Side-chain edits to a minibinder against a Chitinophagaceae antitoxin

The target was a putative toxin-antitoxin system antitoxin component of the TIGR02293 family, from Chitinophagaceae.

Target sequence: MRTGNVLAKYEPSFDNDITLLLSAKKGLKPEAVFDFITISQFSANLVEQLLNKTIKTFTKYKEQNTPLDATVSEKLLKLFALYDKGTLVFGNVDEFNKWMALPSFGLGNQVPLELLDTITGIELIAEELTRIAYGDIA

Starting binder sequence: MSEEVRRAMEELVEELREEAREKLRKLLGSGEKDKEGAEGRIGSKLQSKYLREFREELERLGVDPEEAAKDLLEMYKRLYEAIMEVIEELKQ

Every structure and every effect on binding described here was computed by a prediction model, not measured.

The first candidate made the edits R52N/I83H to the starting binder, which served as the baseline until something beat it. Arg52, on helix 2, grazed the target's Tyr134 and Gly135, while Ile83, on helix 3, rested against the target's Phe105. Predicted affinity was far lower, and the model could not place the binder reliably. A polar histidine may be a poor substitute for isoleucine beside an aromatic ring, although either edit could have been responsible.

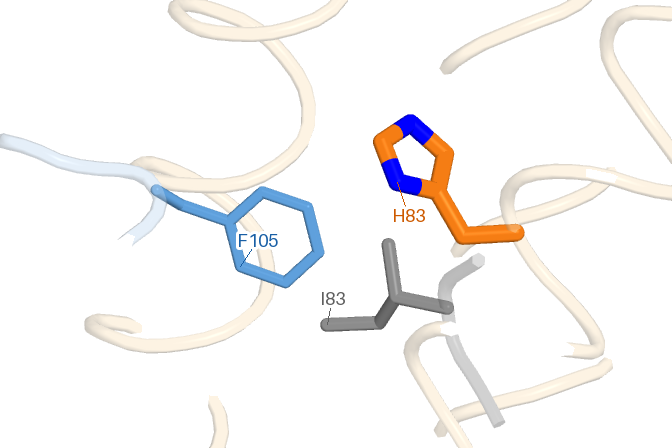
I83H overlaid on the baseline pose near target Phe105, with the old side chain gray, the new one orange and the target's residues blue. In every panel, a dashed line is a polar contact in that particular model; some don't hold up in repeat predictions, and the text doesn't count them.

Next came L72R/L73M, both on helix 3. Leu72 made only slight contact with the target's Val89, whereas Leu73 lay against its Lys98 and Trp99. The pair was predicted to be severely damaging and gave no dependable complex. Arginine probably brought an unwelcome charge near a hydrophobic patch, and flexible methionine may have fitted less well than branched leucine.

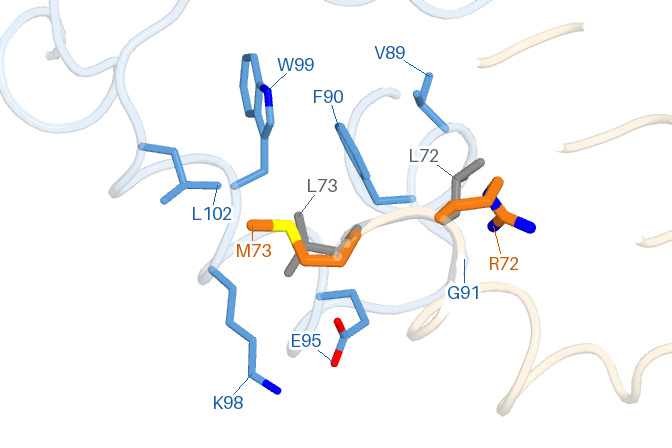
L72R/L73M overlaid on the baseline pose, with target Val89, Lys98 and Trp99.

Q47A/M84K changed two neighbours of the target's Phe105: Gln47 brushed it from helix 2, and Met84 packed against it from helix 3. By the model, this candidate was less likely to bind. Ala47 had no consistent partner and Lys84 hardly reached the ring, although the binder's Ser48 gained a hydrogen bond to the target backbone at Gly135. Thinner hydrophobic cover over Phe105 was the likely cost.

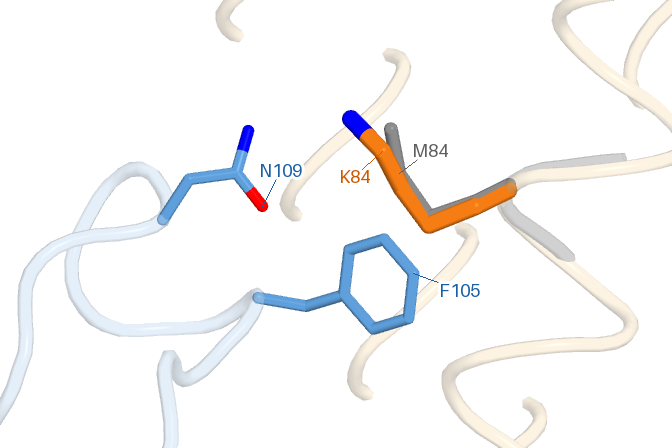
M84K beside target Phe105 and Asn109.

Y76N/Y80W replaced two tyrosines on helix 3. Tyr76 hydrogen-bonded to the target's Trp99 and leaned on both Trp99 and Leu102. Tyr80 covered the target's Pro103 and Phe105 and hydrogen-bonded to its Asn109. Predicted affinity fell sharply, leaving the binder's position uncertain. Asparagine was probably too small to replace one ring, and tryptophan may have been too broad for the other, but their effects could not be separated.

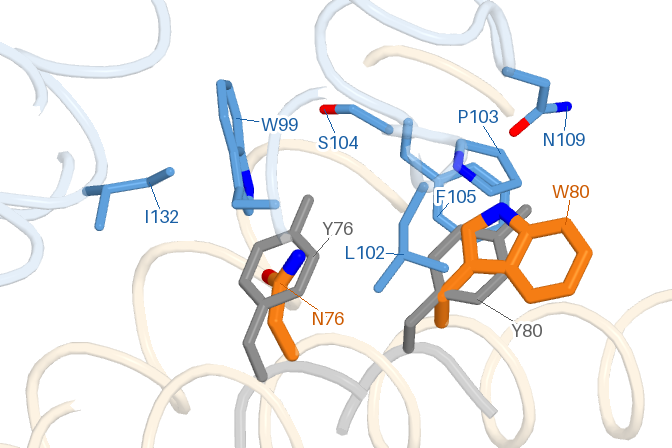
Y76N/Y80W among target Trp99, Leu102, Pro103, Phe105 and Asn109.

A69F/Y80F enlarged Ala69, a helix 3 residue sitting against the target's Glu95, and removed the hydroxyl from Tyr80, the partner of the target's Asn109. This combination was predicted to be very damaging. Phe69 met the target's Phe90 and Gly91, while Phe80 stayed on its patch without the hydrogen bond. The binder's Tyr76 switched its hydrogen bond from target Trp99 to Glu128, and both it and Lys77 lost target Leu102. That rearrangement suggested that the added bulk, the missing hydroxyl or both had unsettled helix 3.

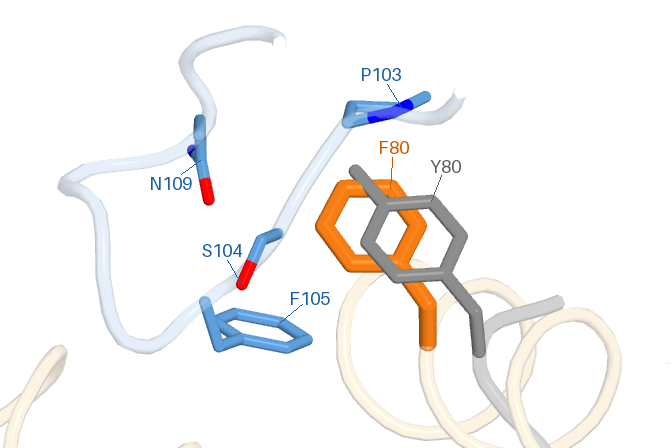
Y80F with target Pro103, Ser104, Phe105 and Asn109.

In K45R/K70R, two lysines became arginines. Lys45 on helix 2 formed a salt bridge with the target's Asp136, and Lys70 on helix 3 just reached its Glu95. The edits were predicted to be tolerated, with no real gain, so the baseline stayed. Arg45 kept the salt bridge, and both arginines packed against their acidic partners. Preserving the positive charges presumably preserved what these positions contributed.

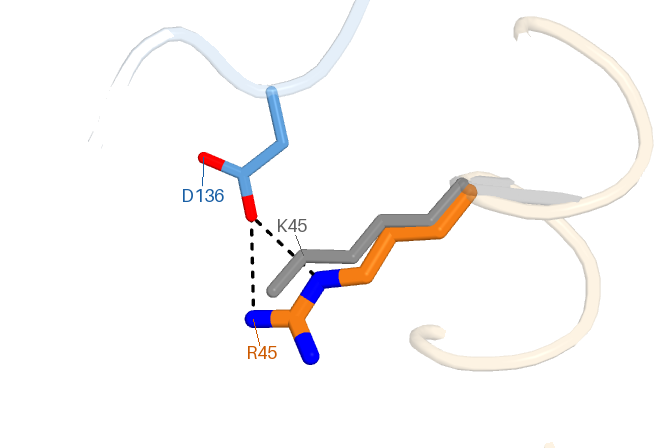
K45R next to target Asp136.

S44M/A69V enlarged two small residues: Ser44, on helix 2 against the target's Phe105, and Ala69, against its Glu95. The model rated this candidate far less likely to bind and found no convincing arrangement for it. Small side chains often let a helix approach closely, so a long methionine or a branched valine may have held the surfaces apart.

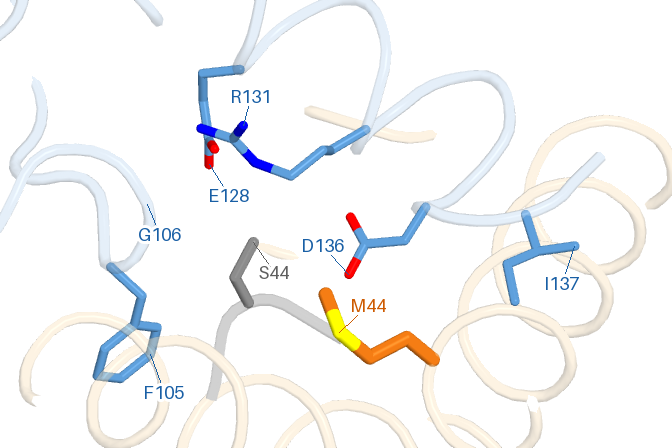
S44M overlaid on the baseline pose, with target Phe105, Gly106, Glu128 and Arg131.

Q47N/L73F shortened Gln47, at the fringe of the target's Phe105, and put a ring where Leu73 met the target's Lys98 and Trp99. Predicted affinity was much lower. The complex was too uncertain for new contacts to be read, but phenylalanine could have been the wrong shape for the space leucine occupied.

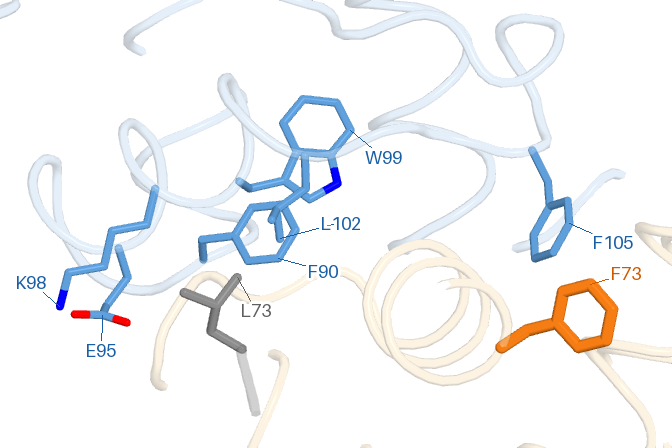
L73F overlaid on the baseline pose, near target Lys98, Trp99 and Leu102.

A69S/L73F paired the same replacement of Leu73 with a hydroxyl added to Ala69, the neighbour of the target's Glu95. It too was predicted to be highly damaging, again without a trustworthy pose. The shared phenylalanine became the natural suspect, though it was never tested alone.

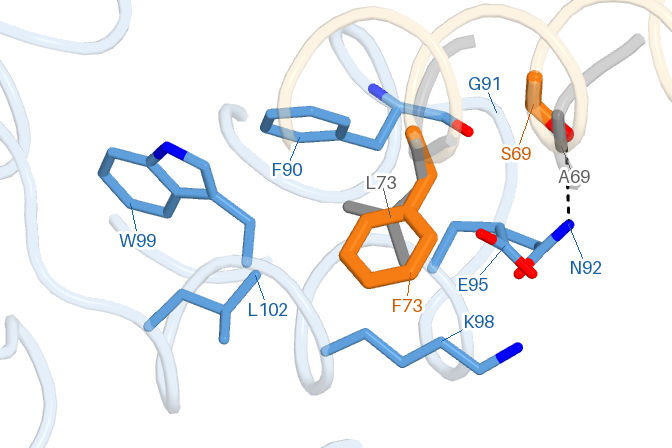
A69S/L73F with target Phe90, Glu95, Lys98 and Trp99.

R55Y/K77L removed two positive charges. Arg55 on helix 2 skimmed the target's Val89, Ile132 and Ala133, and Lys77 on helix 3 lay along its Leu102. Binding was much less likely by the model, which could not settle on a placement. Leucine might seem a natural partner for another leucine, but lysine's long, unbranched chain may have reached it better. The tyrosine could also have contributed.

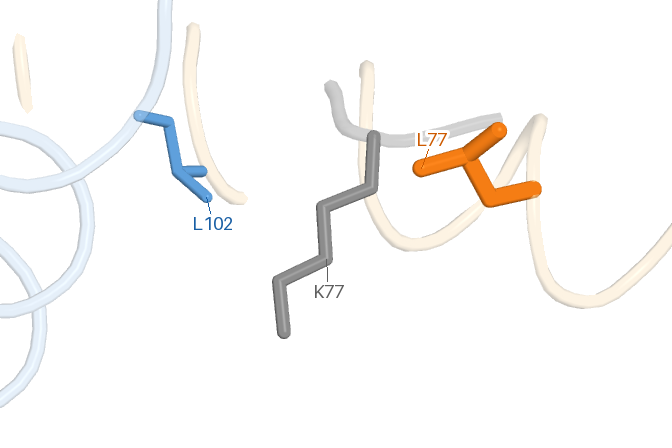
K77L overlaid on the baseline pose beside target Leu102.

Both edits in G37A/S48N fell on helix 2. Gly37 had no regular contact with the target, and Ser48 hydrogen-bonded to the target backbone at Arg131. Predicted affinity was higher, and this candidate became the baseline. Asn48 rested against the target's Ile132 in place of the old hydrogen bond, while Ala37 stayed out of the interface. The gain could have come from the new packing, from alanine's greater preference for a helix, or from both.

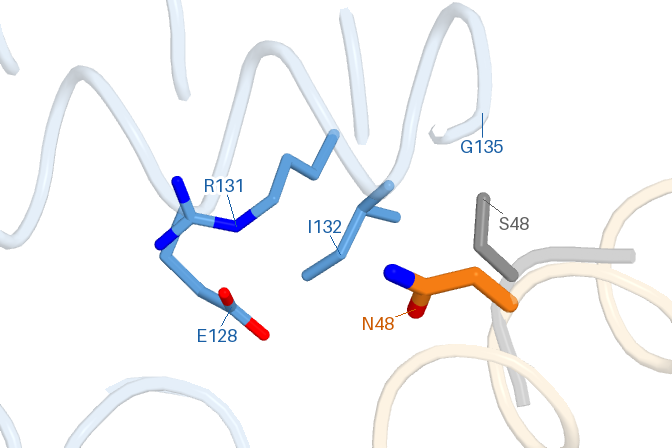
S48N among target Glu128, Arg131, Ile132 and Gly135.

On that baseline, G40A/K77L altered Gly40, a helix 2 residue in glancing contact with the target's Phe105, and Lys77, which lay on its Leu102. The edits were predicted to be damaging. Ala40 still only grazed Phe105, Leu77 made no lasting contact, and the binder's Tyr76 also came off Leu102. Uncovering that target leucine was a plausible cause, consistent with the earlier candidate containing K77L.

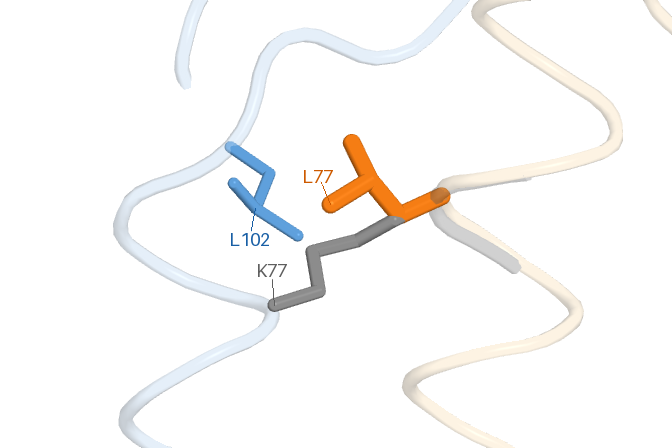
K77L and target Leu102.

R52Y/K77M put methionine in place of the same lysine and tyrosine in place of Arg52, which lightly touched the target's Tyr134 and Gly135. Predicted affinity was about unchanged, and the edits were not kept. Tyr52 packed against both of those residues, and Met77 held on to target Leu102, supporting the idea that a long, unbranched chain suited that position. The binder's Arg55 and Tyr76 also gained hydrogen bonds to the target backbone. The contacts did not explain why these additions brought no benefit.

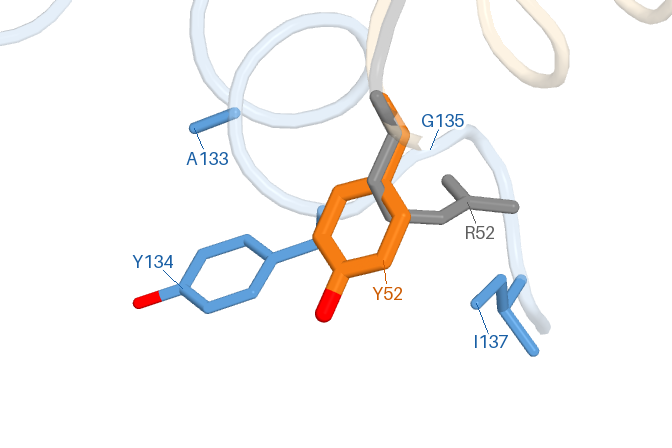
R52Y with target Ala133, Tyr134, Gly135 and Ile137.

L73Y/K77E changed successive turns of helix 3, where Leu73 met the target's Lys98 and Trp99 and Lys77 met its Leu102. This candidate was far less likely to bind, according to the model, and no reliable complex emerged. Tyrosine may have crowded the leucine's site, while glutamate offered a shorter nonpolar stretch than lysine and the opposite charge.

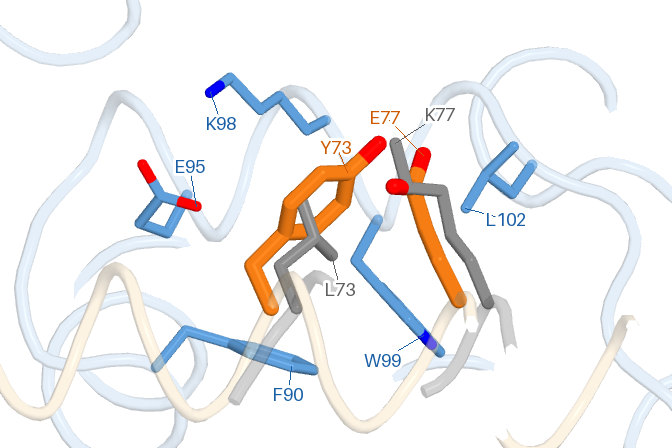
L73Y/K77E facing target Glu95, Lys98, Trp99 and Leu102.

G40N/L46V returned to helix 2, where Gly40 brushed the target's Phe105 and Leu46 had no consistent target partner. The pair was predicted to be advantageous and was carried into the baseline. Asn40 reached the target's Gly108, while Val46 remained outside the interface. Elsewhere, the binder's Arg55 and Tyr76 hydrogen-bonded to the target backbone at Ile132 and Pro103, respectively, and its Tyr80 added packing against target Asn109. Those two hydrogen bonds had also appeared with R52Y/K77M without a gain, so the Gly108 contact or a subtle effect of valine on helix packing may have mattered more.

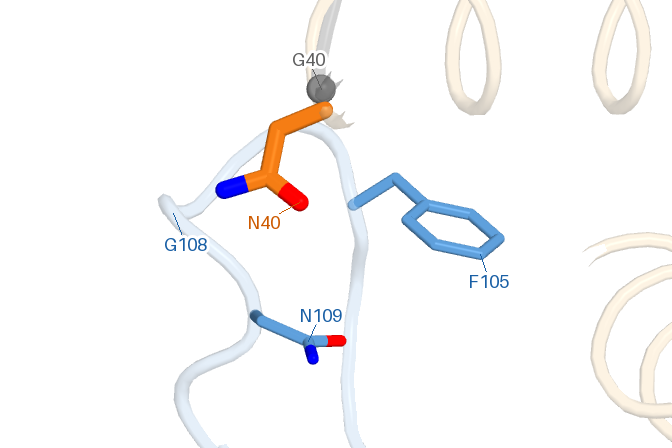
G40N near target Phe105, Gly108 and Asn109.

S44I/L73D placed a branched hydrophobic residue where Ser44 touched the target's Phe105, and an acid where Leu73 touched its Lys98 and Trp99. Predicted affinity dropped steeply, and the binding geometry was unresolved. Although aspartate could in principle pair with Lys98, it probably sacrificed nonpolar contact with Trp99. Isoleucine, like methionine before it, may have been too large for position 44.

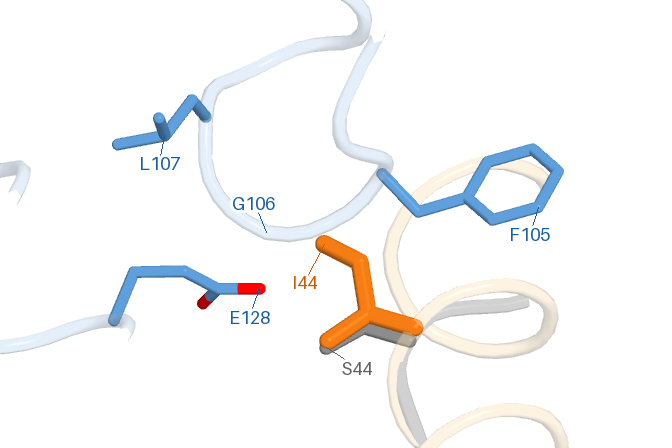
S44I overlaid on the baseline pose, with target Phe105, Gly106, Leu107 and Glu128.

A69S/L73Y revisited Ala69, against the target's Glu95, and Leu73, against its Lys98 and Trp99. The edits were predicted to be strongly damaging. Ser69 nevertheless hydrogen-bonded to the target backbone at Phe90, and Tyr73 spread across the target's Glu95, Lys98, Trp99 and Leu102. The binder's Tyr76 lost its bond to target Pro103, hinting that the larger residues had nudged the helix, but the contacts alone hardly accounted for so large a decline.

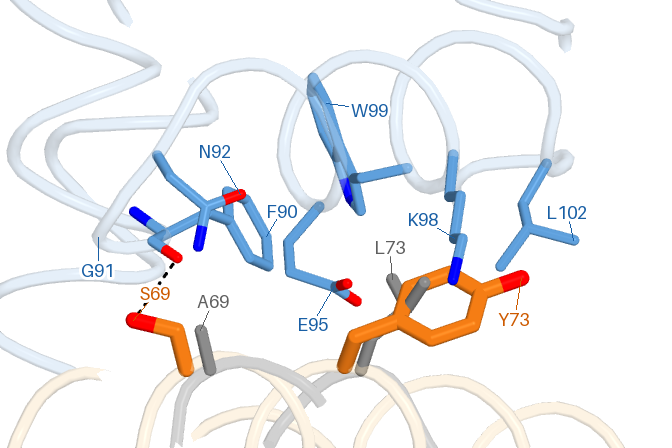
A69S/L73Y with target Phe90, Glu95, Lys98, Trp99 and Leu102.

N48W/R55M replaced two partners of the target's Ile132: Asn48, which packed against it, and Arg55, which hydrogen-bonded to its backbone. Predicted affinity was lower. Trp48 hydrogen-bonded to the target's Glu128 and also lay across its Arg131, Ile132 and Asp136, and the binder's Lys45 regained a salt bridge to Asp136. However, Met55 touched target Ala133 without the backbone bond, and the binder's Ala69 left target Glu95. Those losses, or the cost of accommodating tryptophan, may have outweighed the broader contact.

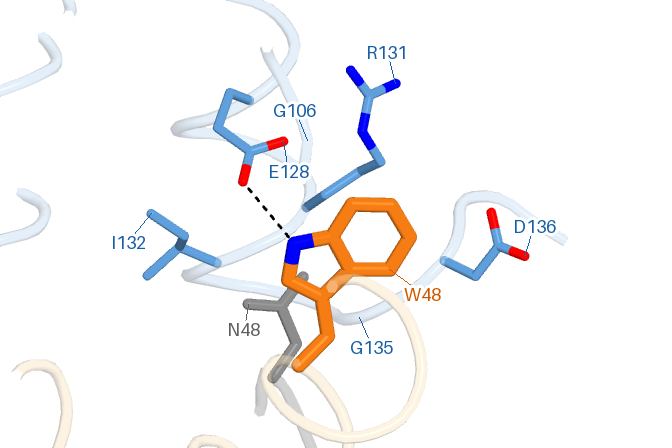
N48W among target Glu128, Arg131, Ile132 and Asp136.

K70A/Y76G trimmed Lys70, at the edge of the target's Glu95, and removed the side chain of Tyr76, which engaged its Trp99, Leu102 and Pro103. By the model, binding was far less likely. The binder shifted, with Ala70 out of contact and Gly76 only skimming the target's Pro103 and Asn109. Its Ser44 and Gln47 found new hydrogen bonds, but Asn40, Ser44 and Asn48 lost their previous packing. Exchanging a well-connected ring for glycine, which also tends to destabilize helices, was the likeliest explanation.

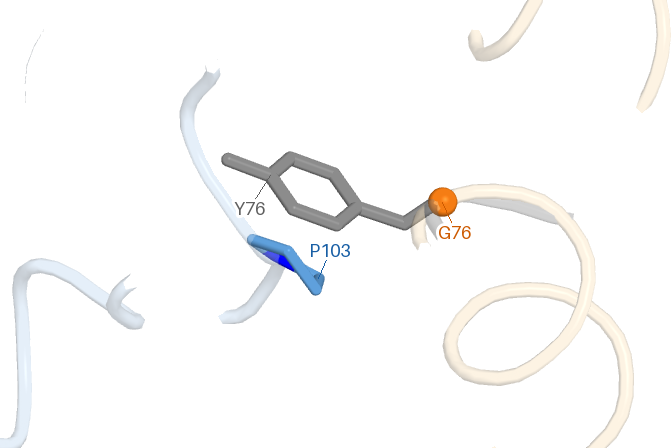
Y76G near target Pro103, with the baseline binder overlaid on the candidate's pose.

The best design overall carried G37A/G40N/L46V/S48N. Its predicted affinity was far higher than that of the starting binder, and its interface was modelled with confidence.

Final binder sequence: MSEEVRRAMEELVEELREEAREKLRKLLGSGEKDKEAAENRIGSKVQNKYLREFREELERLGVDPEEAAKDLLEMYKRLYEAIMEVIEELKQ

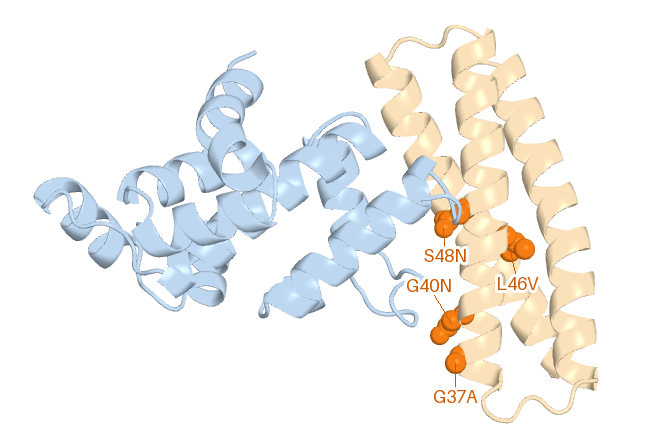
The whole final complex, with the target pale blue, the binder pale orange and the side chains that differ from the start as orange spheres.

Taken together, the predictions favored leaving the contact face of helix 3 intact. That meant a small Ala69 against target Glu95, an aliphatic Leu73 against target Lys98 and Trp99, and tyrosines at 76 and 80 to combine ring packing with hydrogen bonds to target Trp99, Pro103 and Asn109. Position 77 appeared to need a long, unbranched chain, lysine or methionine, to reach target Leu102. Hydrophobic Ile83 and Met84 completed the cover over target Phe105.

On helix 2, the predictions favored modest side chains at the closest contacts: Ser44 beside target Phe105, and asparagines at 40 and 48 against target Gly108 and Ile132, with the longer Arg55 reaching the Ile132 backbone. The asparagines arrived together with Val46 and Ala37, so the credit belonged to the pairs. Arginine was tolerated in place of lysine at 45 and 70.

The predictions disfavored candidates that enlarged positions 44 or 69, replaced Leu73 or either interface tyrosine, put leucine or glutamate at 77, or brought polar residues to 83 or 84. Since all edits came in pairs, each of these preferences was an inference. Extra contacts from a bulky aromatic residue never raised predicted affinity here, and the candidates that did raise it made small changes while preserving the packing around the target's Trp99, Leu102 and Phe105.